# Designing a minibinder for a Peribacillus minor capsid protein

Target, the minor capsid protein (possibly one domain of it): MKFNTWLIHRCTVIHQNQKVGEDDYGQDIYDDMKVENVPCRFDKLRSSRSPGDTGTDYITSYMLFLGPDSNISLDMKFQDIKDKEGNTVIPGEFIAEEVFPMYGKKKLHHFEVNLKQG

Starting binder: SKFKEKVIRILIKNGVDPEVARKVAMEIFKKYPNDSDDEKIKALDAILEFFQEHGENLGRHFIALFDDDQ

A model of the two together, with the target as the first chain:
């Protein structure tokens, strides 16, 4: 079973603050660049709160798996996380809080990304 | 099956009680008995949902199930 089979979701990756042109005075113009339908796997983990909580509340963590060609870095955003049929998996926008490039024996195998809600 | 046994071993290695790991895996693989990759992924999804409150993301340990270079 190949790793790409694990990537059952699709997302839009936003590369912030990319140079997209120049204005009439030769100054750089910056904008966000979006890459749509990027294969990924979104996971939500809920952990019990530490002792001292008054109830059964959970701390929620969000994680994203992506392939080696996704070129993920800090400050990237993720939105429109959906399944292969186009159904929303989780609404909203997320920010890469931590990025872990995961290597196999000789090459980059995938990225693991800890997400923060934006 | 070897896939089921491998899944159970990963759960145990990562802090799931052996009896719980076996029972949950048996019940879930009964629901998804086909040996296709798609049904295997559905079974893994169900296992992750059941252990969603485990405290560690078990999904990152399932990387060992794939034939790709580790």
């Amino acid at each position: 079973m190949k790793f790409n089979t694990w990537l059952i979701h699709r997302c839009t990756v936003i590369h912030q603050n990319q140079k997209v042109g120049e204005d009439d005075y030769g100054q750089d113009i910056y904008d966000d660049m979006k890459v749509e339908n990027v294969p990924c796997r979104f996971d939500k983990l809920r952990s019990s709160r530490s002792p001292g909580d008054t109830g059964t509340d959970y701390i929620t963590s969000y994680m994203l798996f992506l392939g080696p060609d996704s070129n993920i870095s800090l400050d990237m955003k993720f939105q429109d996380i959906k399944d292969k049929e186009g159904n929303t998996v989780i609404p909203g926008e997320f920010i890469a809080e931590e990025v872990f490039p995961m290597y196999g024996k000789k090459k980059l195998h995938h990225f693991e990304v800890n997400l923060k809600q934006g | 099956s070897k896939f089921k046994e491998k899944v159970i071993r990963i759960l145990i290695k990562n802090g799931v009680d052996p009896e719980v790991a076996r029972k949950v895996a048996m019940e879930i693989f009964k629901k998804y008995p086909n040996d296709s990759d798609d049904e295997k992924i559905k079974a893994l999804d169900a296992i992750l949902e059941f252990f969603q409150e485990h405290g560690e993301n078990l999904g990152r340990h399932f990387i060992a199930l794939f034939d790709d270079d580790q």

All structures and outcomes here are computed predictions, not measurements.

## Round 1

Problem: Does N34P improve the binder's fit to the target?

Solution: No, predicted binding is essentially unchanged, so the starting design remains the parent. Neither asparagine nor proline makes lasting target contact from this loop.

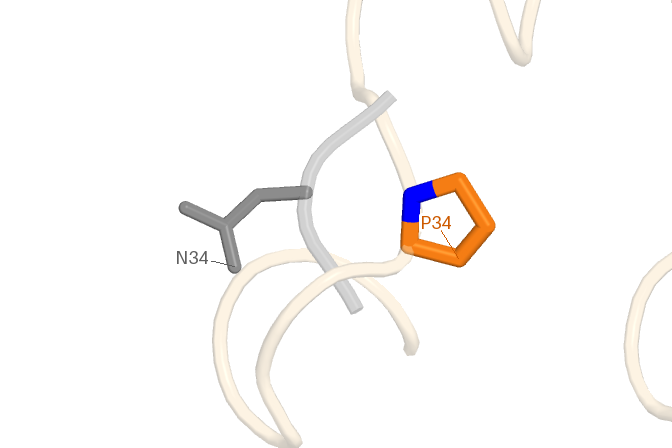
N34P, with no target residue near enough to draw; close-ups show old side chains gray, new ones orange and target residues blue. These views use one predicted model apiece and draw its polar contacts as dashes; the description keeps to bonds found in a majority of the models.

## Round 2

Problem: Do L44I, E53H, D67M and Q70L together help or harm?

Solution: They harm predicted binding and are dropped. The variant cannot be placed reliably. In the parent, L44 rests against target W6 and D67 forms a backbone hydrogen bond with target M1, but no single replacement can be blamed.

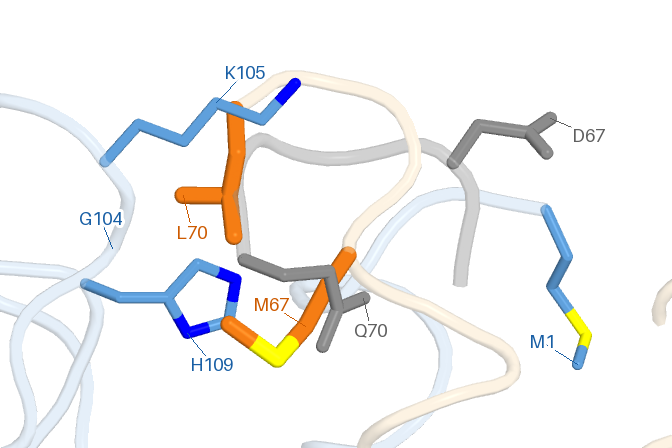
Q70L and D67M, overlaid on the parent's pose, with target M1, G104, K105 and H109.

## Round 3

Problem: Would D45N, Q52N, N57P and G59V be a gain or a loss?

Solution: A predicted gain, giving a new parent. In helix 4, glycine only grazes the target, whereas V59 meets target L45 and F65. N45 trades a salt bridge with target R41 for a hydrogen bond, N52 loses the hydrogen bond to target K44's backbone, and P57 leaves target L45. The added nonpolar packing may outweigh these losses, though valine's contribution is not isolated.

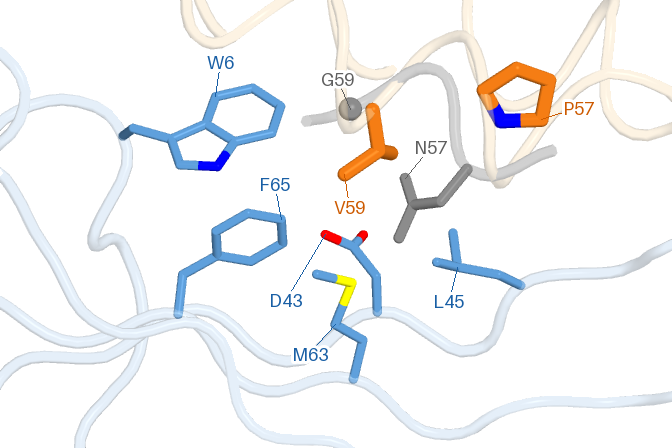
G59V and N57P with target W6, D43, L45, M63 and F65.

## Round 4

Problem: Do I41F, L44F, L48S and D69E improve the fit?

Solution: No, predicted binding worsens sharply, with no dependable pose, and the parent stays. In helix 3, I41 touches target M1, T5 and W6, and L44 also meets that tryptophan. Rigid aromatic rings may crowd this patch.

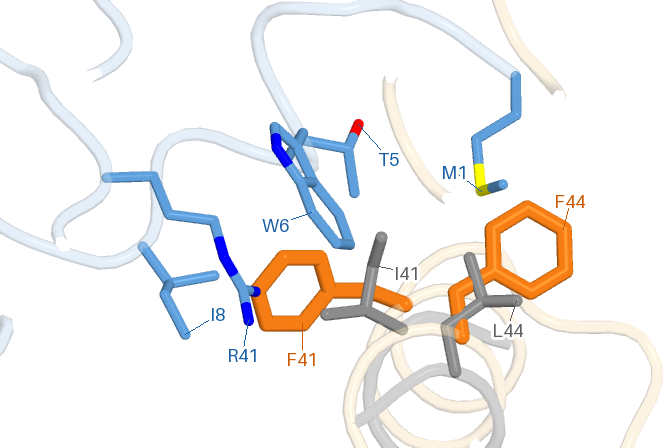
I41F and L44F, overlaid on the parent's pose, with target M1, T5, W6, I8 and R41.

## Round 5

Problem: Do F3A, L48V, E56I and V59T help or harm?

Solution: They harm predicted binding and are discarded. V48 reaches target W6, but I56 and T59 leave target L45, and T59 also leaves target F65. Binder R60 loses its salt bridge to target E112, and binder I63 separates from target F3 and F65. Loosened packing along helix 4 is a plausible cause.

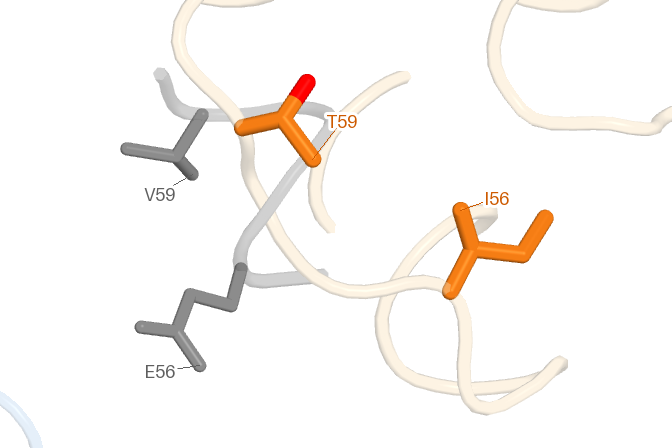
V59T and E56I, with the parent overlaid on the new pose and no target residue near enough to draw.

## Round 6

Problem: Would D38S, K40I, G55D and I63Q be a gain or a loss?

Solution: A large predicted loss, without a credible pose, so the parent stands. K40 normally lies against target M1, and I63 against target F3, F65 and H110. Polar glutamine may suit that largely aromatic patch poorly, though the other replacements could contribute.

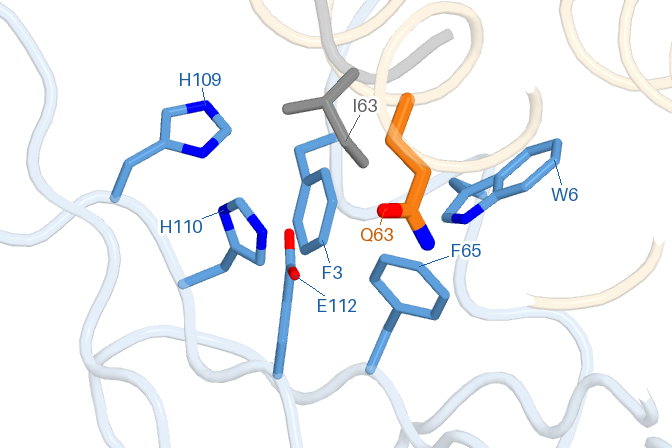
I63Q, overlaid on the parent's pose, with target F3, W6, F65, H109, H110 and E112.

## Round 7

Problem: Does E56V improve the fit?

Solution: Yes, predicted binding improves, and this becomes the parent. Position 56 gives up its own contact with target L45, but binder P57 now reaches that leucine and binder V59 meets target D43. The benefit seems indirect, perhaps through reshaping the loop. Round 5 tests the similar isoleucine only alongside other replacements, so the two cannot be compared cleanly.

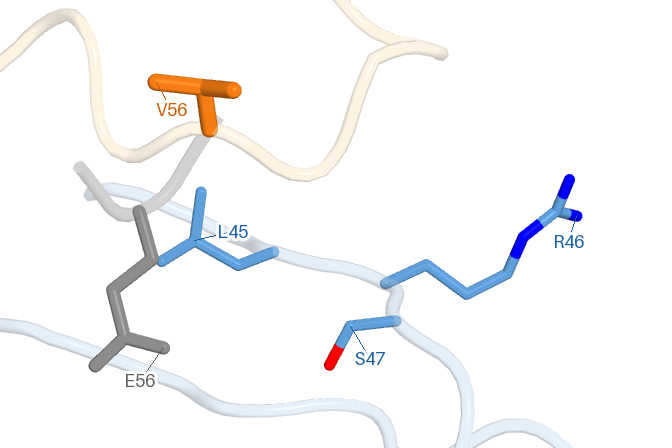
E56V with target L45, R46 and S47.

## Round 8

Problem: Do the binder replacements F3V and I63S help or harm?

Solution: They greatly harm predicted binding and are dropped. V3 loses target M1, and S63 exchanges target F3, F65 and H110 for H109 as the binder shifts. Serine is probably too small and polar to anchor helix 4, although F3V may share responsibility.

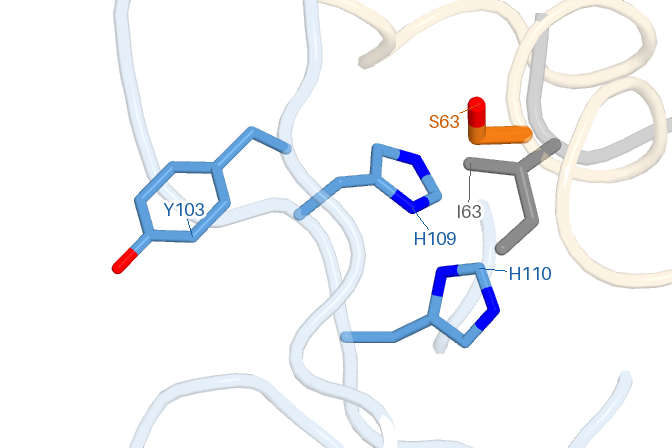
I63S, with the parent overlaid on the new pose, beside target Y103, H109 and H110.

## Round 9

Problem: Would E19D be a gain or a loss?

Solution: Neither, by prediction, so the parent stays. This helix 2 position keeps its negative charge and makes no persistent target contact in either form.

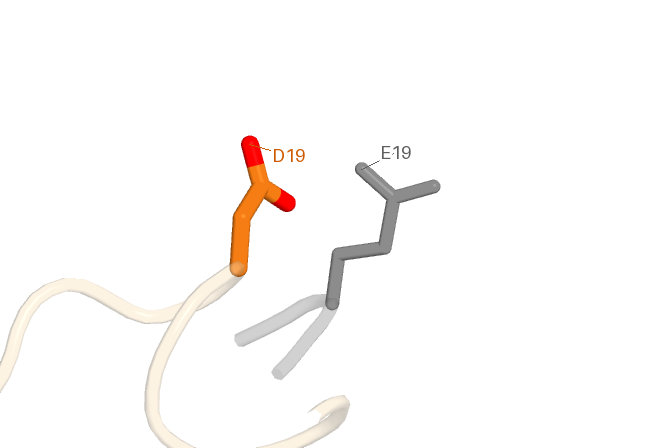
E19D, with no target residue near enough to draw.

## Round 10

Problem: Do F66M and D68E improve the fit?

Solution: No, predicted binding is much worse, and both are discarded. In the binder's tail, F66 spans target M1, K2, F3 and W6. Methionine keeps only W6, E68 loses a glancing contact with target H109, and the binder shifts. A flexible chain may be unable to replace the ring's broad surface.

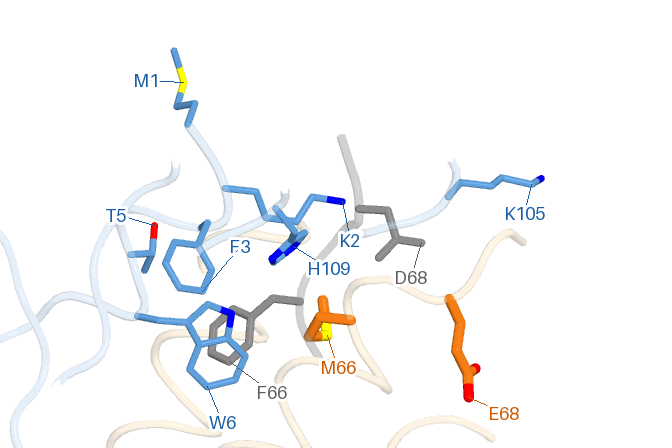
F66M and D68E with target M1, K2, F3, T5, W6, K105 and H109.

## Round 11

Problem: Do H54R and Q70M help or harm?

Solution: They help predicted binding, making a new parent. At the end of helix 3, R54 brushes target S48 and Y58, where histidine has no stable contact. Position 70 moves from target K107 to H109, whose ring may suit methionine's pliable, nonpolar chain. Either replacement could supply the benefit.

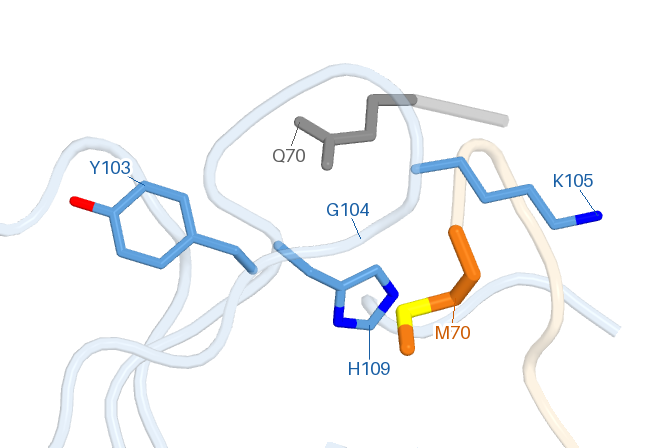
Q70M, with the parent overlaid on the new pose, beside target Y103, G104, K105 and H109.

## Round 12

Problem: Would I63L and F66K be a gain or a loss?

Solution: A large predicted loss, with placement uncertain, so neither is kept. Both original residues touch target F3. Lysine brings charge to an aromatic patch and leucine alters the branching, so either might disrupt packing.

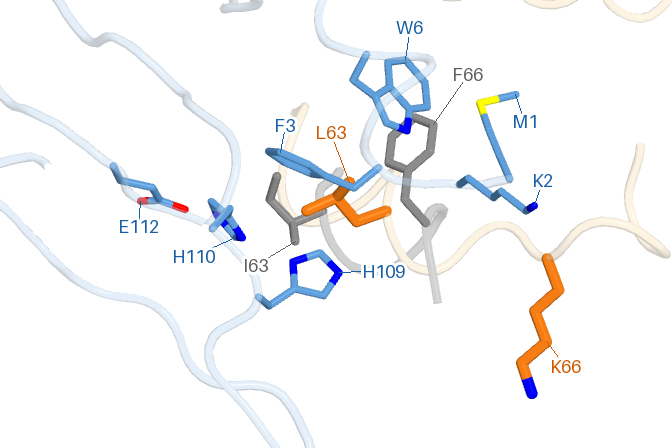
I63L and F66K with target M1, K2, F3, W6, H109, H110 and E112.

## Round 13

Problem: Do N45D and F66L improve the fit?

Solution: No, predicted binding falls steeply, and the parent stands. D45 restores the salt bridge to target R41, but L66 exchanges the ring's extensive packing for a backbone hydrogen bond with target M1. The lost packing probably matters more than the recovered charge pair.

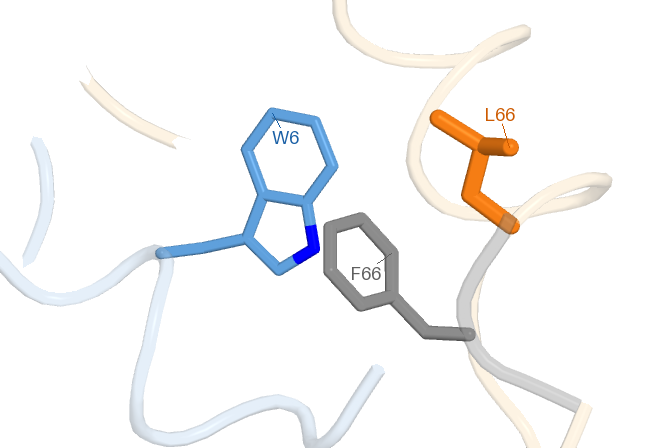
F66L, with the parent overlaid on the new pose, beside target W6.

## Round 14

Problem: Do I41T, E53M, I63G and F66L help or harm?

Solution: They severely harm predicted binding and are dropped. T41 and G63 only skim surfaces that the isoleucines cover, and L66 keeps target M1 and W6 but loses K2 and F3. Position 53 remains peripheral. Shrinking several nonpolar side chains likely leaves the interface underfilled.

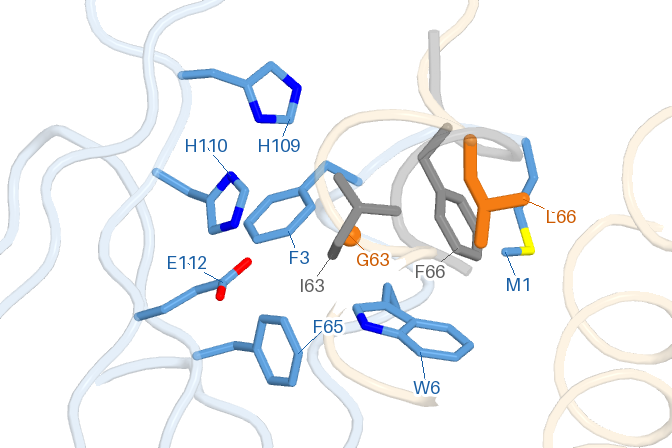
I63G and F66L with target M1, F3, W6, F65, H109, H110 and E112.

## Round 15

Problem: Would D37A and F66L be a gain or a loss?

Solution: A large predicted loss, so the parent stays. A37 retains little contact with target M1, L66 again misses target K2 and F3, and the binder shifts. Leucine at 66 fares badly with different companions, suggesting that the phenylalanine itself matters.

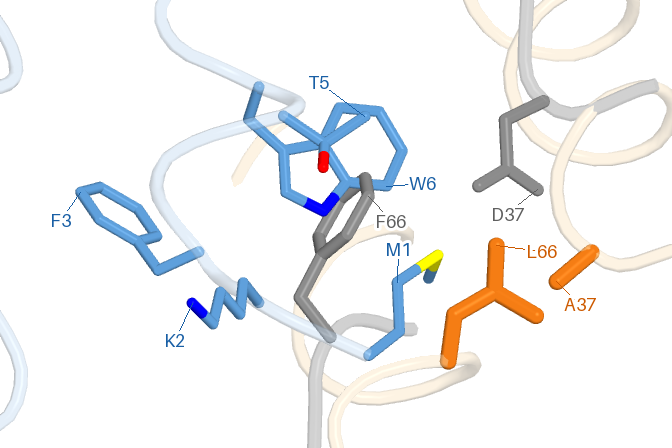
F66L and D37A with target M1, K2, F3, T5 and W6.

## Round 16

Problem: Does L48I improve the fit?

Solution: No, predicted binding stays about level, and leucine is retained. Both isomers meet target W6. Binder R60 gains contact with target F65 while binder N52 loses its hydrogen bonds to the target backbone, changes that may offset each other.

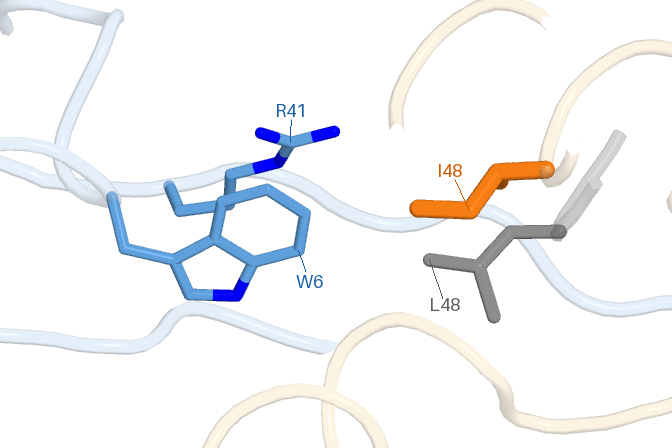
L48I with target W6 and R41.

## Round 17

Problem: Do E53M and D69V help or harm?

Solution: They badly harm predicted binding, leaving no trustworthy pose, and are discarded. E53 grazes target R46 and Y58, while D69 lies against target K107. Removing acids near basic residues may cost electrostatic attraction, but these modest contacts hardly explain so large a drop.

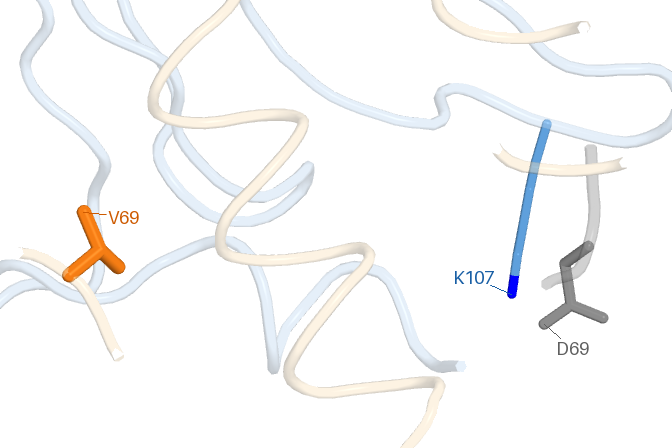
D69V, overlaid on the parent's pose, with target K107.

## Round 18

Problem: Would N45R and F62W be a gain or a loss?

Solution: A large predicted loss, with the binder's position unresolved, so the parent stands. N45 hydrogen-bonds to target R41, which could repel another arginine. F62 sits against target W6, where a larger ring may not fit. Neither explanation is tested alone.

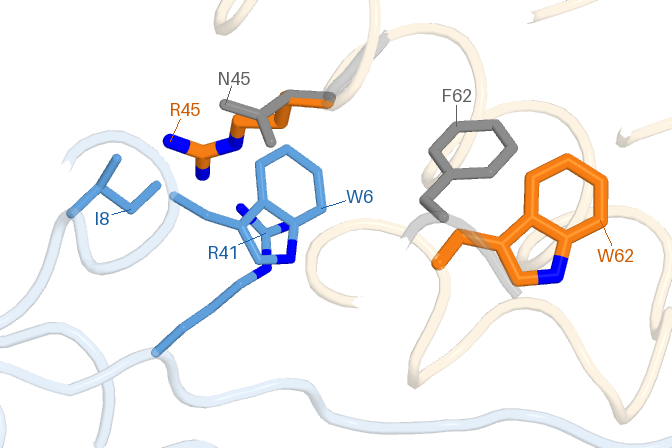
N45R and F62W, overlaid on the parent's pose, with target W6, I8 and R41.

## The resulting design

The best design comes from round 11 and carries D45N, Q52N, H54R, E56V, N57P, G59V and Q70M. Its interface is modelled with confidence, and its predicted binding is far better than the starting design's.

Final binder: SKFKEKVIRILIKNGVDPEVARKVAMEIFKKYPNDSDDEKIKALNAILEFFNERGVPLVRHFIALFDDDM

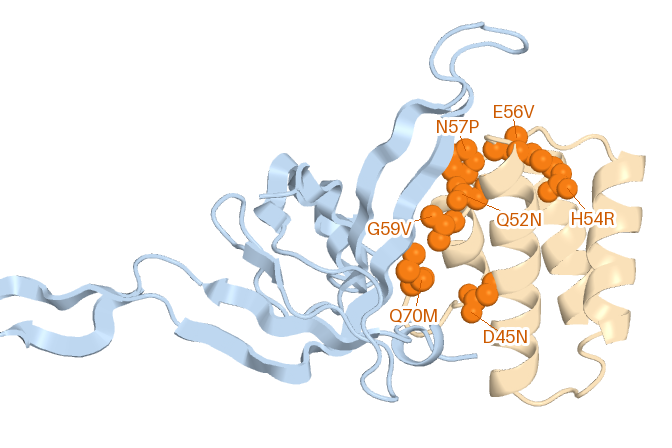
The final complex, with the target pale blue, the binder pale orange and side chains that differ from the start as orange spheres.

## What this target wants

The predictions favor close nonpolar packing around target M1, F3, W6 and F65. Binder F66 supplies a broad aromatic ring and I63 a branched hydrophobic side chain; every variant replacing either fares much worse, though always with other changes present. Aliphatic I41, L44 and L48, together with aromatic F62, surround target W6, and position 48 tolerates isoleucine.

Beside this core, the modelled interface favors a small nonpolar binder residue at 59 against target F65, and V56 with P57 in the loop by target L45. Polar binder residues complete it: N45 bonds to target R41, N52 to the backbone of target K44 and R46, R60 to target E112 and N114, and D68 to target F3's backbone.

The predictions argue against shrinking or adding polarity at binder positions 63 and 66. More tentatively, they discourage bulkier rings at 41, 44 and 62, positive charge at 45, and removing the acids at 53 and 69 together.